# Designing a nanobody against a DUF503 domain-containing protein

The surface this nanobody covers on its target, a DUF503 domain-containing protein from Actinomycetota, is built from a helical stretch, a strand and nearby loops. Glutamates and arginines mingle there with small polar and hydrophobic residues. All structures and outcomes below come from computer modelling, so however plausible they are, no experiment has confirmed them.

Target sequence: MKPDAALGVLLVELHFPGSRSLKDKRQPLASLRDVVQRRFRASFSEVGHHDRWQRSLVLVAIAAPSSTQAGERLEEIERYLHGREYEVSRTVLRTVDTLESLWDIDCFA

Starting nanobody: EVQLVESGGGVVQPGGSLRLSCAASGFTISNRLLYWYRQAAGIERELIASIGRDGGAKYVDSVKGRFTISRDNSENTMYLQMNSLRAEDTGLYYCATYVRIDGNFQRVWGQGTLVTVSS

Structure prediction before any mutation:
Amino acid sequence: MKPDAALGVLLVELHFPGSRSLKDKRQPLASLRDVVQRRFRASFSEVGHHDRWQRSLVLVAIAAPSSTQAGERLEEIERYLHGREYEVSRTVLRTVDTLESLWDIDCFA
Amino acid sequence: EVQLVESGGGVVQPGGSLRLSCAASGFTISNRLLYWYRQAAGIERELIASIGRDGGAKYVDSVKGRFTISRDNSENTMYLQMNSLRAEDTGLYYCATYVRIDGNFQRVWGQGTLVTVSS
């Protein structure tokens, strides 16, 4: 019997319209990282636009008992992002059922 | 077929009101987060309101106090009551939600309903 499990990913492009330097975006990103990690218990990584004063590309990831739960948790994070000092330009939310890829691992037999 | 259909858009004067509806078919809205977006000409589509499973609503600052999102799970329909409309509220209004299709959690959109606020 294969366990129900899923990975969820949320890729977010953020825009910081008031930023005039790379330093100006550091604190909002650090605050967001703290909320994502501590409140939402999710993984957070800045994965693009490192050199852009007003943009960041952020990856959020979670493991969950189902793709529905993964999706719902990531939706709450996406909902949190709106109404902050930055703007959400684009989002991509995907869930992957991990059962097919994981249940062939003999260490769980 | 999974579908969202918006209605209730139209032309109003500043200060006027409109009520938008978003009817879902092919799935139920129960236990889902539901969203209203708008798109003005030349601007990316922006989230303006969302409503949680328990009816908890969130709004962007530009619409707080003027717009009210609500849901009627028994009618499988979400609403946006828009009061005190302004010229900057002009745009195409979309409803959205995430639905699981073929194992994938995906955002689905309606076709939009046009709101024009003209003086």

Residues are numbered sequentially along each chain, not by an antibody scheme. Every change is made in the nanobody, and CDR1, CDR2 and CDR3 are its binding loops. Each candidate is built from, and compared with, the incumbent: the best design so far.

1. Q: What does S50→E, in CDR2, do? A: It is predicted to be deleterious. S50 hydrogen bonds to target R79. A glutamate might seem a natural partner for arginine, but this candidate cannot be placed reliably on the target. Perhaps the longer side chain has too little room. S50 stays.

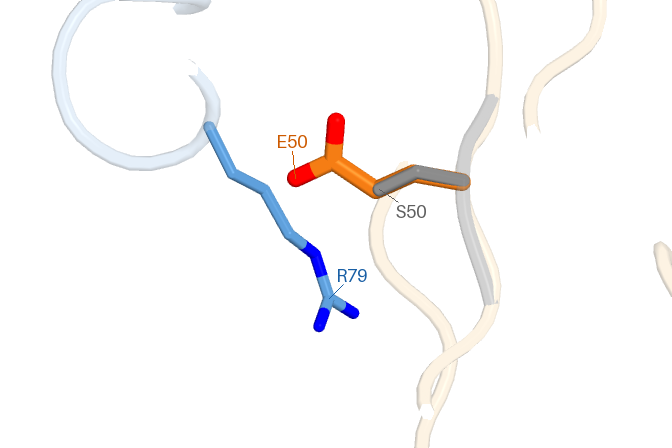
S50→E is laid onto the incumbent's pose by target R79, with the old side chain gray, the new one orange and target residues blue. These views use one predicted model apiece and draw its polar contacts as dashes; the discussion ignores those that don't recur across predictions.

2. Q: How do L33→Q and Y35→R fare together in CDR1? A: Predicted affinity is lower, and neither is kept. L33 rests against target E75 and R79, while Y35 hydrogen bonds to E75. The new contacts are uncertain, and this pair alone cannot tell us which change is responsible.

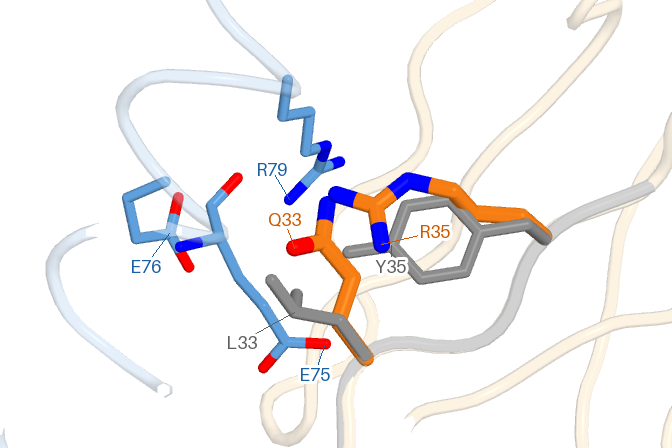
L33→Q and Y35→R are overlaid on the incumbent's pose with target E75, E76 and R79.

3. Q: What about Y35→R alone? A: Predicted binding is weaker, so Y35 remains. Arginine could in principle pair with target E75, the tyrosine's hydrogen bond partner, yet no dependable arrangement emerges. The rigid ring may position its hydroxyl in a way that a flexible, charged chain cannot imitate.

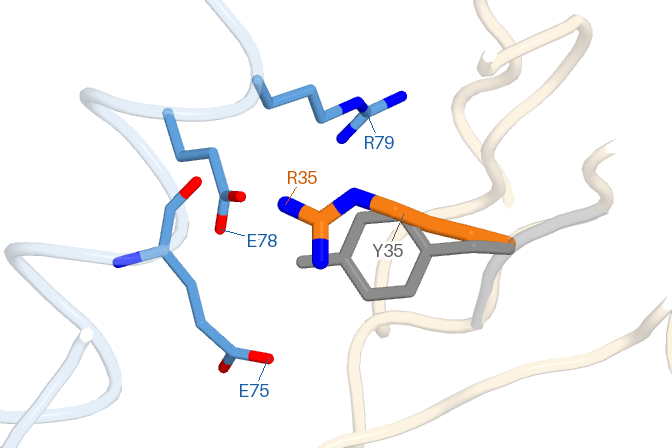
Y35→R is overlaid on the incumbent's pose with target E75, E78 and R79.

4. Q: What follows from G56→A, in CDR2? A: The change is predicted to be neutral, and the incumbent stands. G56 hydrogen bonds to target R79 through its backbone, which alanine could also do. The modelled complex is too uncertain to show whether that bond survives.

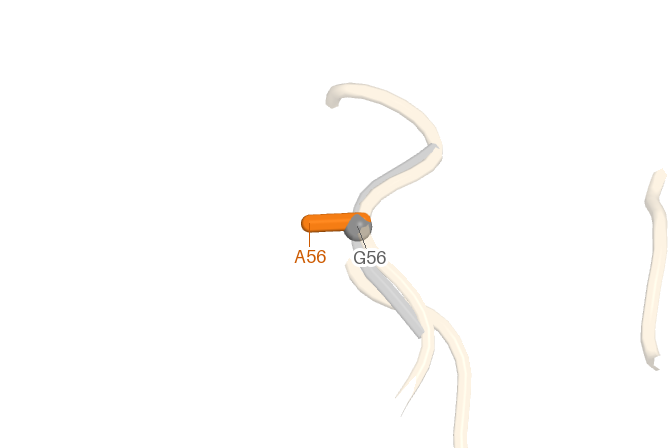
G56→A is overlaid on the incumbent's pose, with no target residue near enough to draw.

5. Q: How does L33→R, in CDR1, compare? A: Its predicted affinity is lower, and it is dropped. L33 lies against the oppositely charged target residues E75 and R79. An arginine drawn toward the first might be repelled by the second, although there is no trustworthy structure in which to check this.

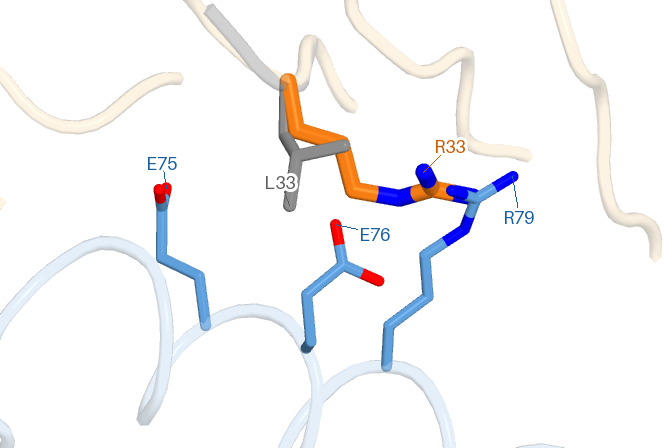
L33→R is overlaid on the incumbent's pose with target E75, E76 and R79.

6. Q: What happens with Y98→H and F105→N, both in CDR3? A: The pair is predicted to be deleterious and is set aside. Both original rings press against target E75 and L93; Y98 also hydrogen bonds to target E78, and F105 covers target G71. The candidate's placement is unresolved. Smaller, more polar side chains probably sacrifice packing, but their separate effects are unknown.

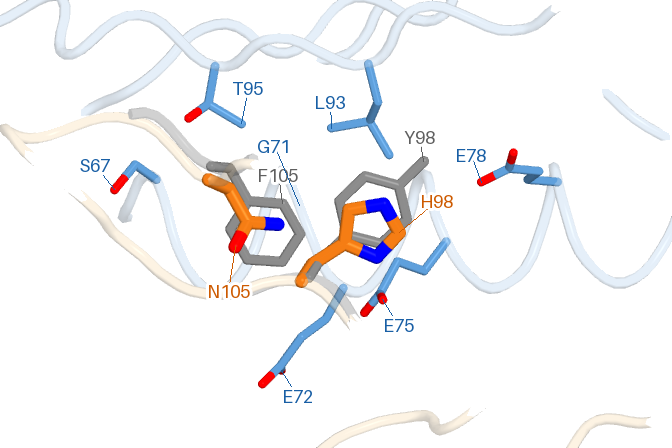
Y98→H and F105→N are overlaid on the incumbent's pose near target G71, E75, E78 and L93.

7. Q: What is the effect of G52→E, in CDR2? A: Weaker binding is predicted, so glycine stays. G52 only grazes target R79, and the glutamate version finds no convincing fit. As at position 50, crowding may outweigh any attraction to the arginine.

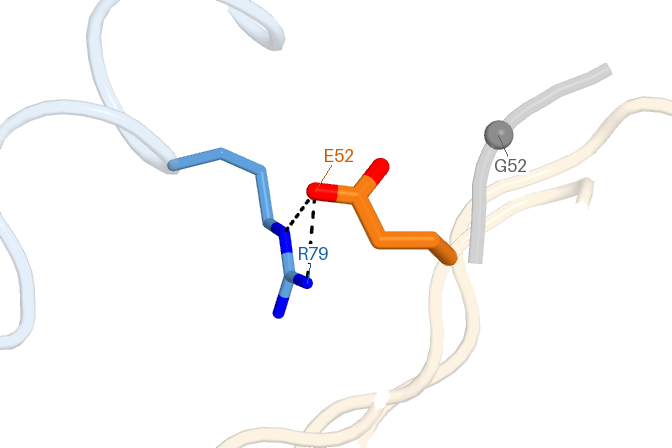
G52→E is shown beside target R79.

8. Q: How does N104→T, in CDR3, fare? A: Predicted affinity is about the same, and the change is not adopted. N104 makes only glancing contact with target T95, so there may be little to lose. Where the threonine would sit is unclear.

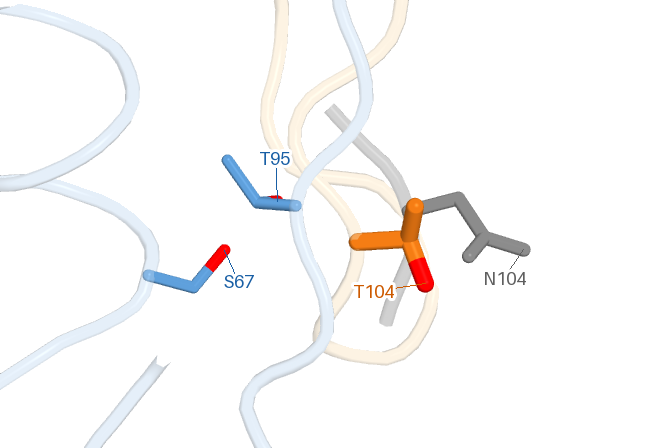
N104→T is shown with target S67 and T95.

9. Q: What does L33→F do in CDR1? A: It is predicted to be neutral, leaving the incumbent in place. Phenylalanine might supply the same sort of nonpolar surface that leucine offers to the carbon stems of target E75 and R79, but its contacts cannot be established.

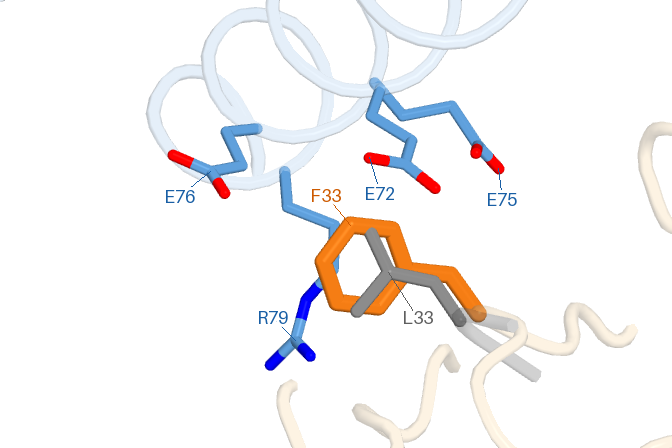
L33→F is shown with target E72, E75, E76 and R79.

10. Q: What comes of L33→I in CDR1 with F105→Y in CDR3? A: Predicted binding is stronger, and this candidate becomes the incumbent. I33 lies against target E75 and R79 as leucine does. Y105 keeps the ring's contact with target G71 and L93, hydrogen bonds to target E75, and meets target T95 through both packing and a backbone hydrogen bond. Adding a hydroxyl without giving up the ring plausibly suits this partly polar patch, though neither change is tested alone.

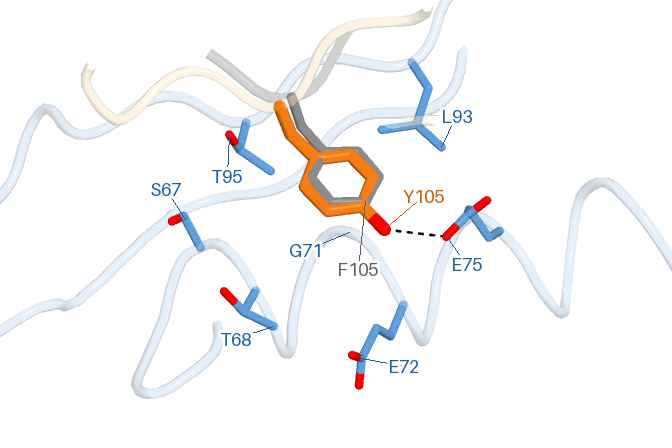
F105→Y is shown among target residues including G71, E75, L93 and T95.

11. Q: What about G56→M, in CDR2? A: Predicted affinity is essentially unchanged, so G56 is retained. Methionine makes the same backbone hydrogen bond to target R79 and adds no other contact. Together with the alanine result, this suggests that the backbone does the work here.

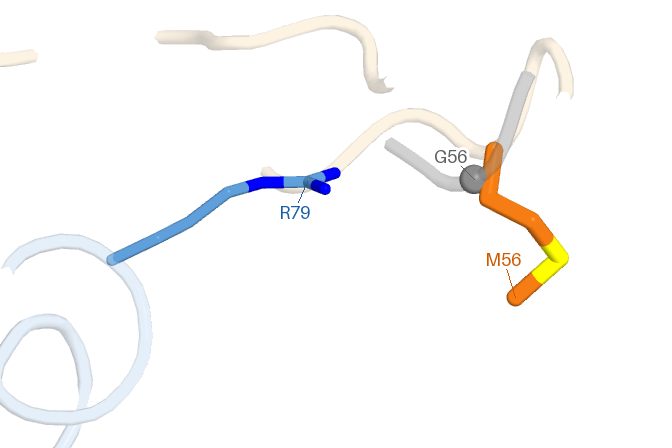
G56→M is shown beside target R79.

12. Q: What is the effect of R100→D, in CDR3? A: Predicted affinity is far higher, making this the new incumbent. Before the change, R100 forms a salt bridge with target D4 and a hydrogen bond with target S67. D100 gives up the bridge but hydrogen bonds to target S67 and T68, including the backbone of T68. A short carboxylate is a good acceptor for hydroxyl and backbone NH groups, which may explain the gain. Elsewhere, binder G103 gains a backbone hydrogen bond to target T95, while binder R107 loses its bond to target T91.

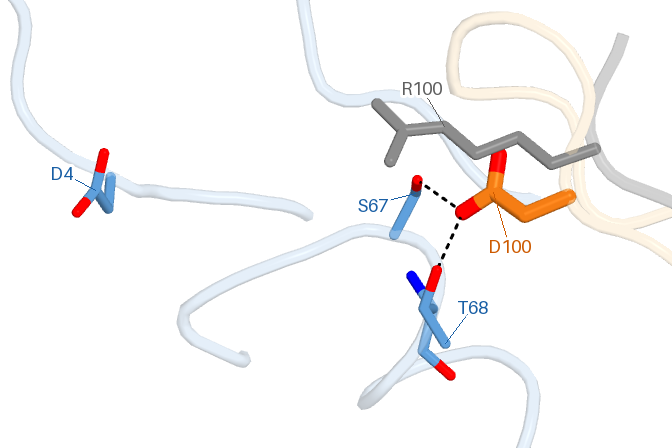
R100→D is shown with target D4, S67 and T68.

13. Q: How does D100→E, at the same position, compare? A: It is predicted to be deleterious, and aspartate stays. Glutamate keeps a hydrogen bond to target T68 but loses those to that residue's backbone and to target S67. Binder G103 switches from target T95 to S67, binder Y105 loses contact with target L93, and binder R107 regains target T91. Since the charge is identical, the extra methylene probably upsets the loop's fit.

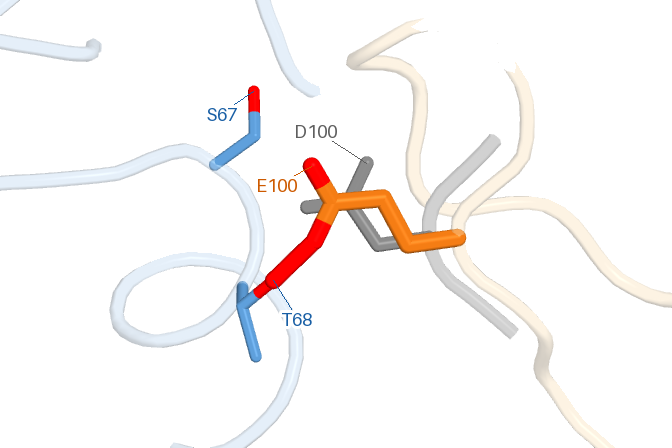
D100→E is shown with target S67 and T68.

14. Q: What follows from K58→L, in CDR2? A: Predicted binding holds about level, and K58 remains. The lysine leans on target R79 and hydrogen bonds to its backbone, but also lies near the positive charge of target R84. Leucine keeps only the packing, so the lost bond and the relieved repulsion may cancel.

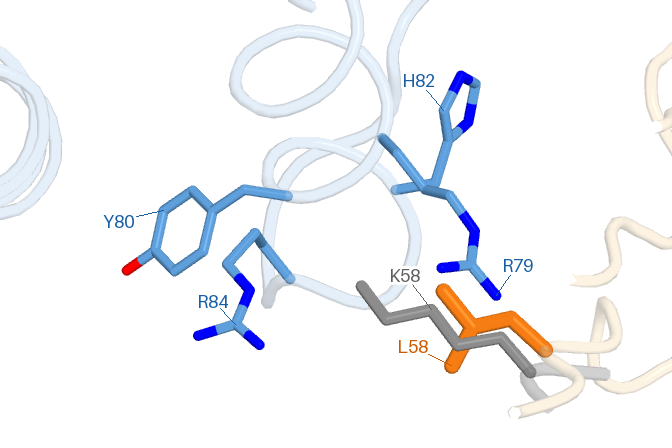
K58→L is shown with target R79, Y80, H82 and R84.

15. Q: What happens with G56→Q in CDR2 and Y105→P in CDR3? A: Far weaker binding is predicted, and both are discarded. In the incumbent, the G56 backbone bonds to target R79, while Y105 touches target T68, G71, E72, E75, L93 and T95, hydrogen bonding to E75 and T95. The candidate yields no reliable complex. Proline removes both the aromatic ring and the backbone NH, making it the likelier cause, but the pair does not isolate it.

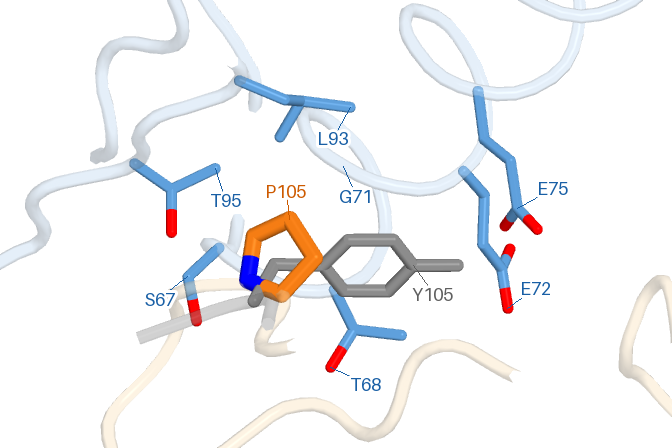
Y105→P is overlaid on the incumbent's pose near target T68, G71, E72, E75, L93 and T95.

16. Q: What does A57→L, in CDR2, do? A: It is predicted to be beneficial and joins the incumbent. Alanine and leucine each merely brush target R79, so the contacts do not explain the improvement.

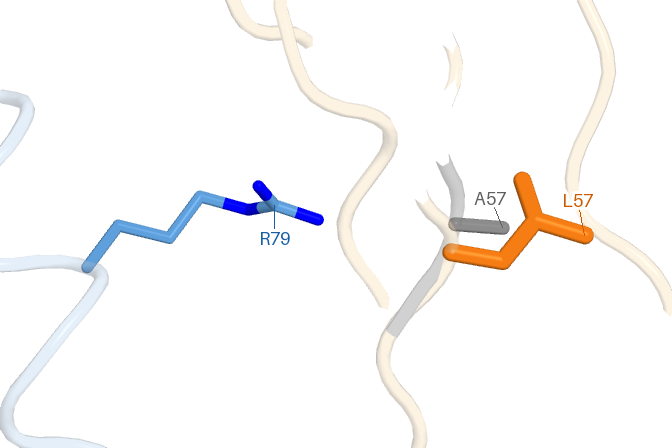
A57→L is shown beside target R79.

Candidate 16 is the best of the series, carrying L33→I, A57→L, R100→D and F105→Y. Its predicted binding is far stronger than that of the starting nanobody, and its interface is modelled with confidence.

Final nanobody: EVQLVESGGGVVQPGGSLRLSCAASGFTISNRILYWYRQAAGIERELIASIGRDGGLKYVDSVKGRFTISRDNSENTMYLQMNSLRAEDTGLYYCATYVDIDGNYQRVWGQGTLVTVSS

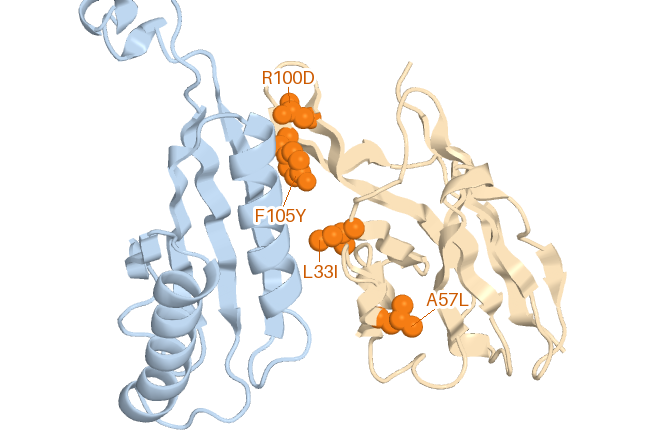
The whole final complex shows the target in pale blue, the binder in pale orange and the side chains that differ from the start as orange spheres.

In CDR3, the predictions favor a short, acidic aspartate at position 100, facing target S67 and T68, over either arginine or glutamate. They also favor aromatic rings at 98 and 105 against target E75 and L93, with tyrosines supplying hydrogen bonds, although that evidence comes from paired changes.

Around target E75 and R79, the favored binder has a hydrophobic residue at 33, tyrosine at 35, small residues at 50 and 52, and leucine at 57. Position 56 tolerates alanine or methionine, and 58 tolerates leucine. The final model also includes salt bridges from binder R53 to target E75 and E76 and from binder R107 to target E78, plus framework L47 against target H82; none of these positions is varied.

The predictions argue against glutamate at binder positions 50 or 52, arginine at 33 or 35 and, less certainly, removing the rings at 98 and 105. On this surface a nearby opposite charge is not enough: they favor side chains whose length and shape also fit.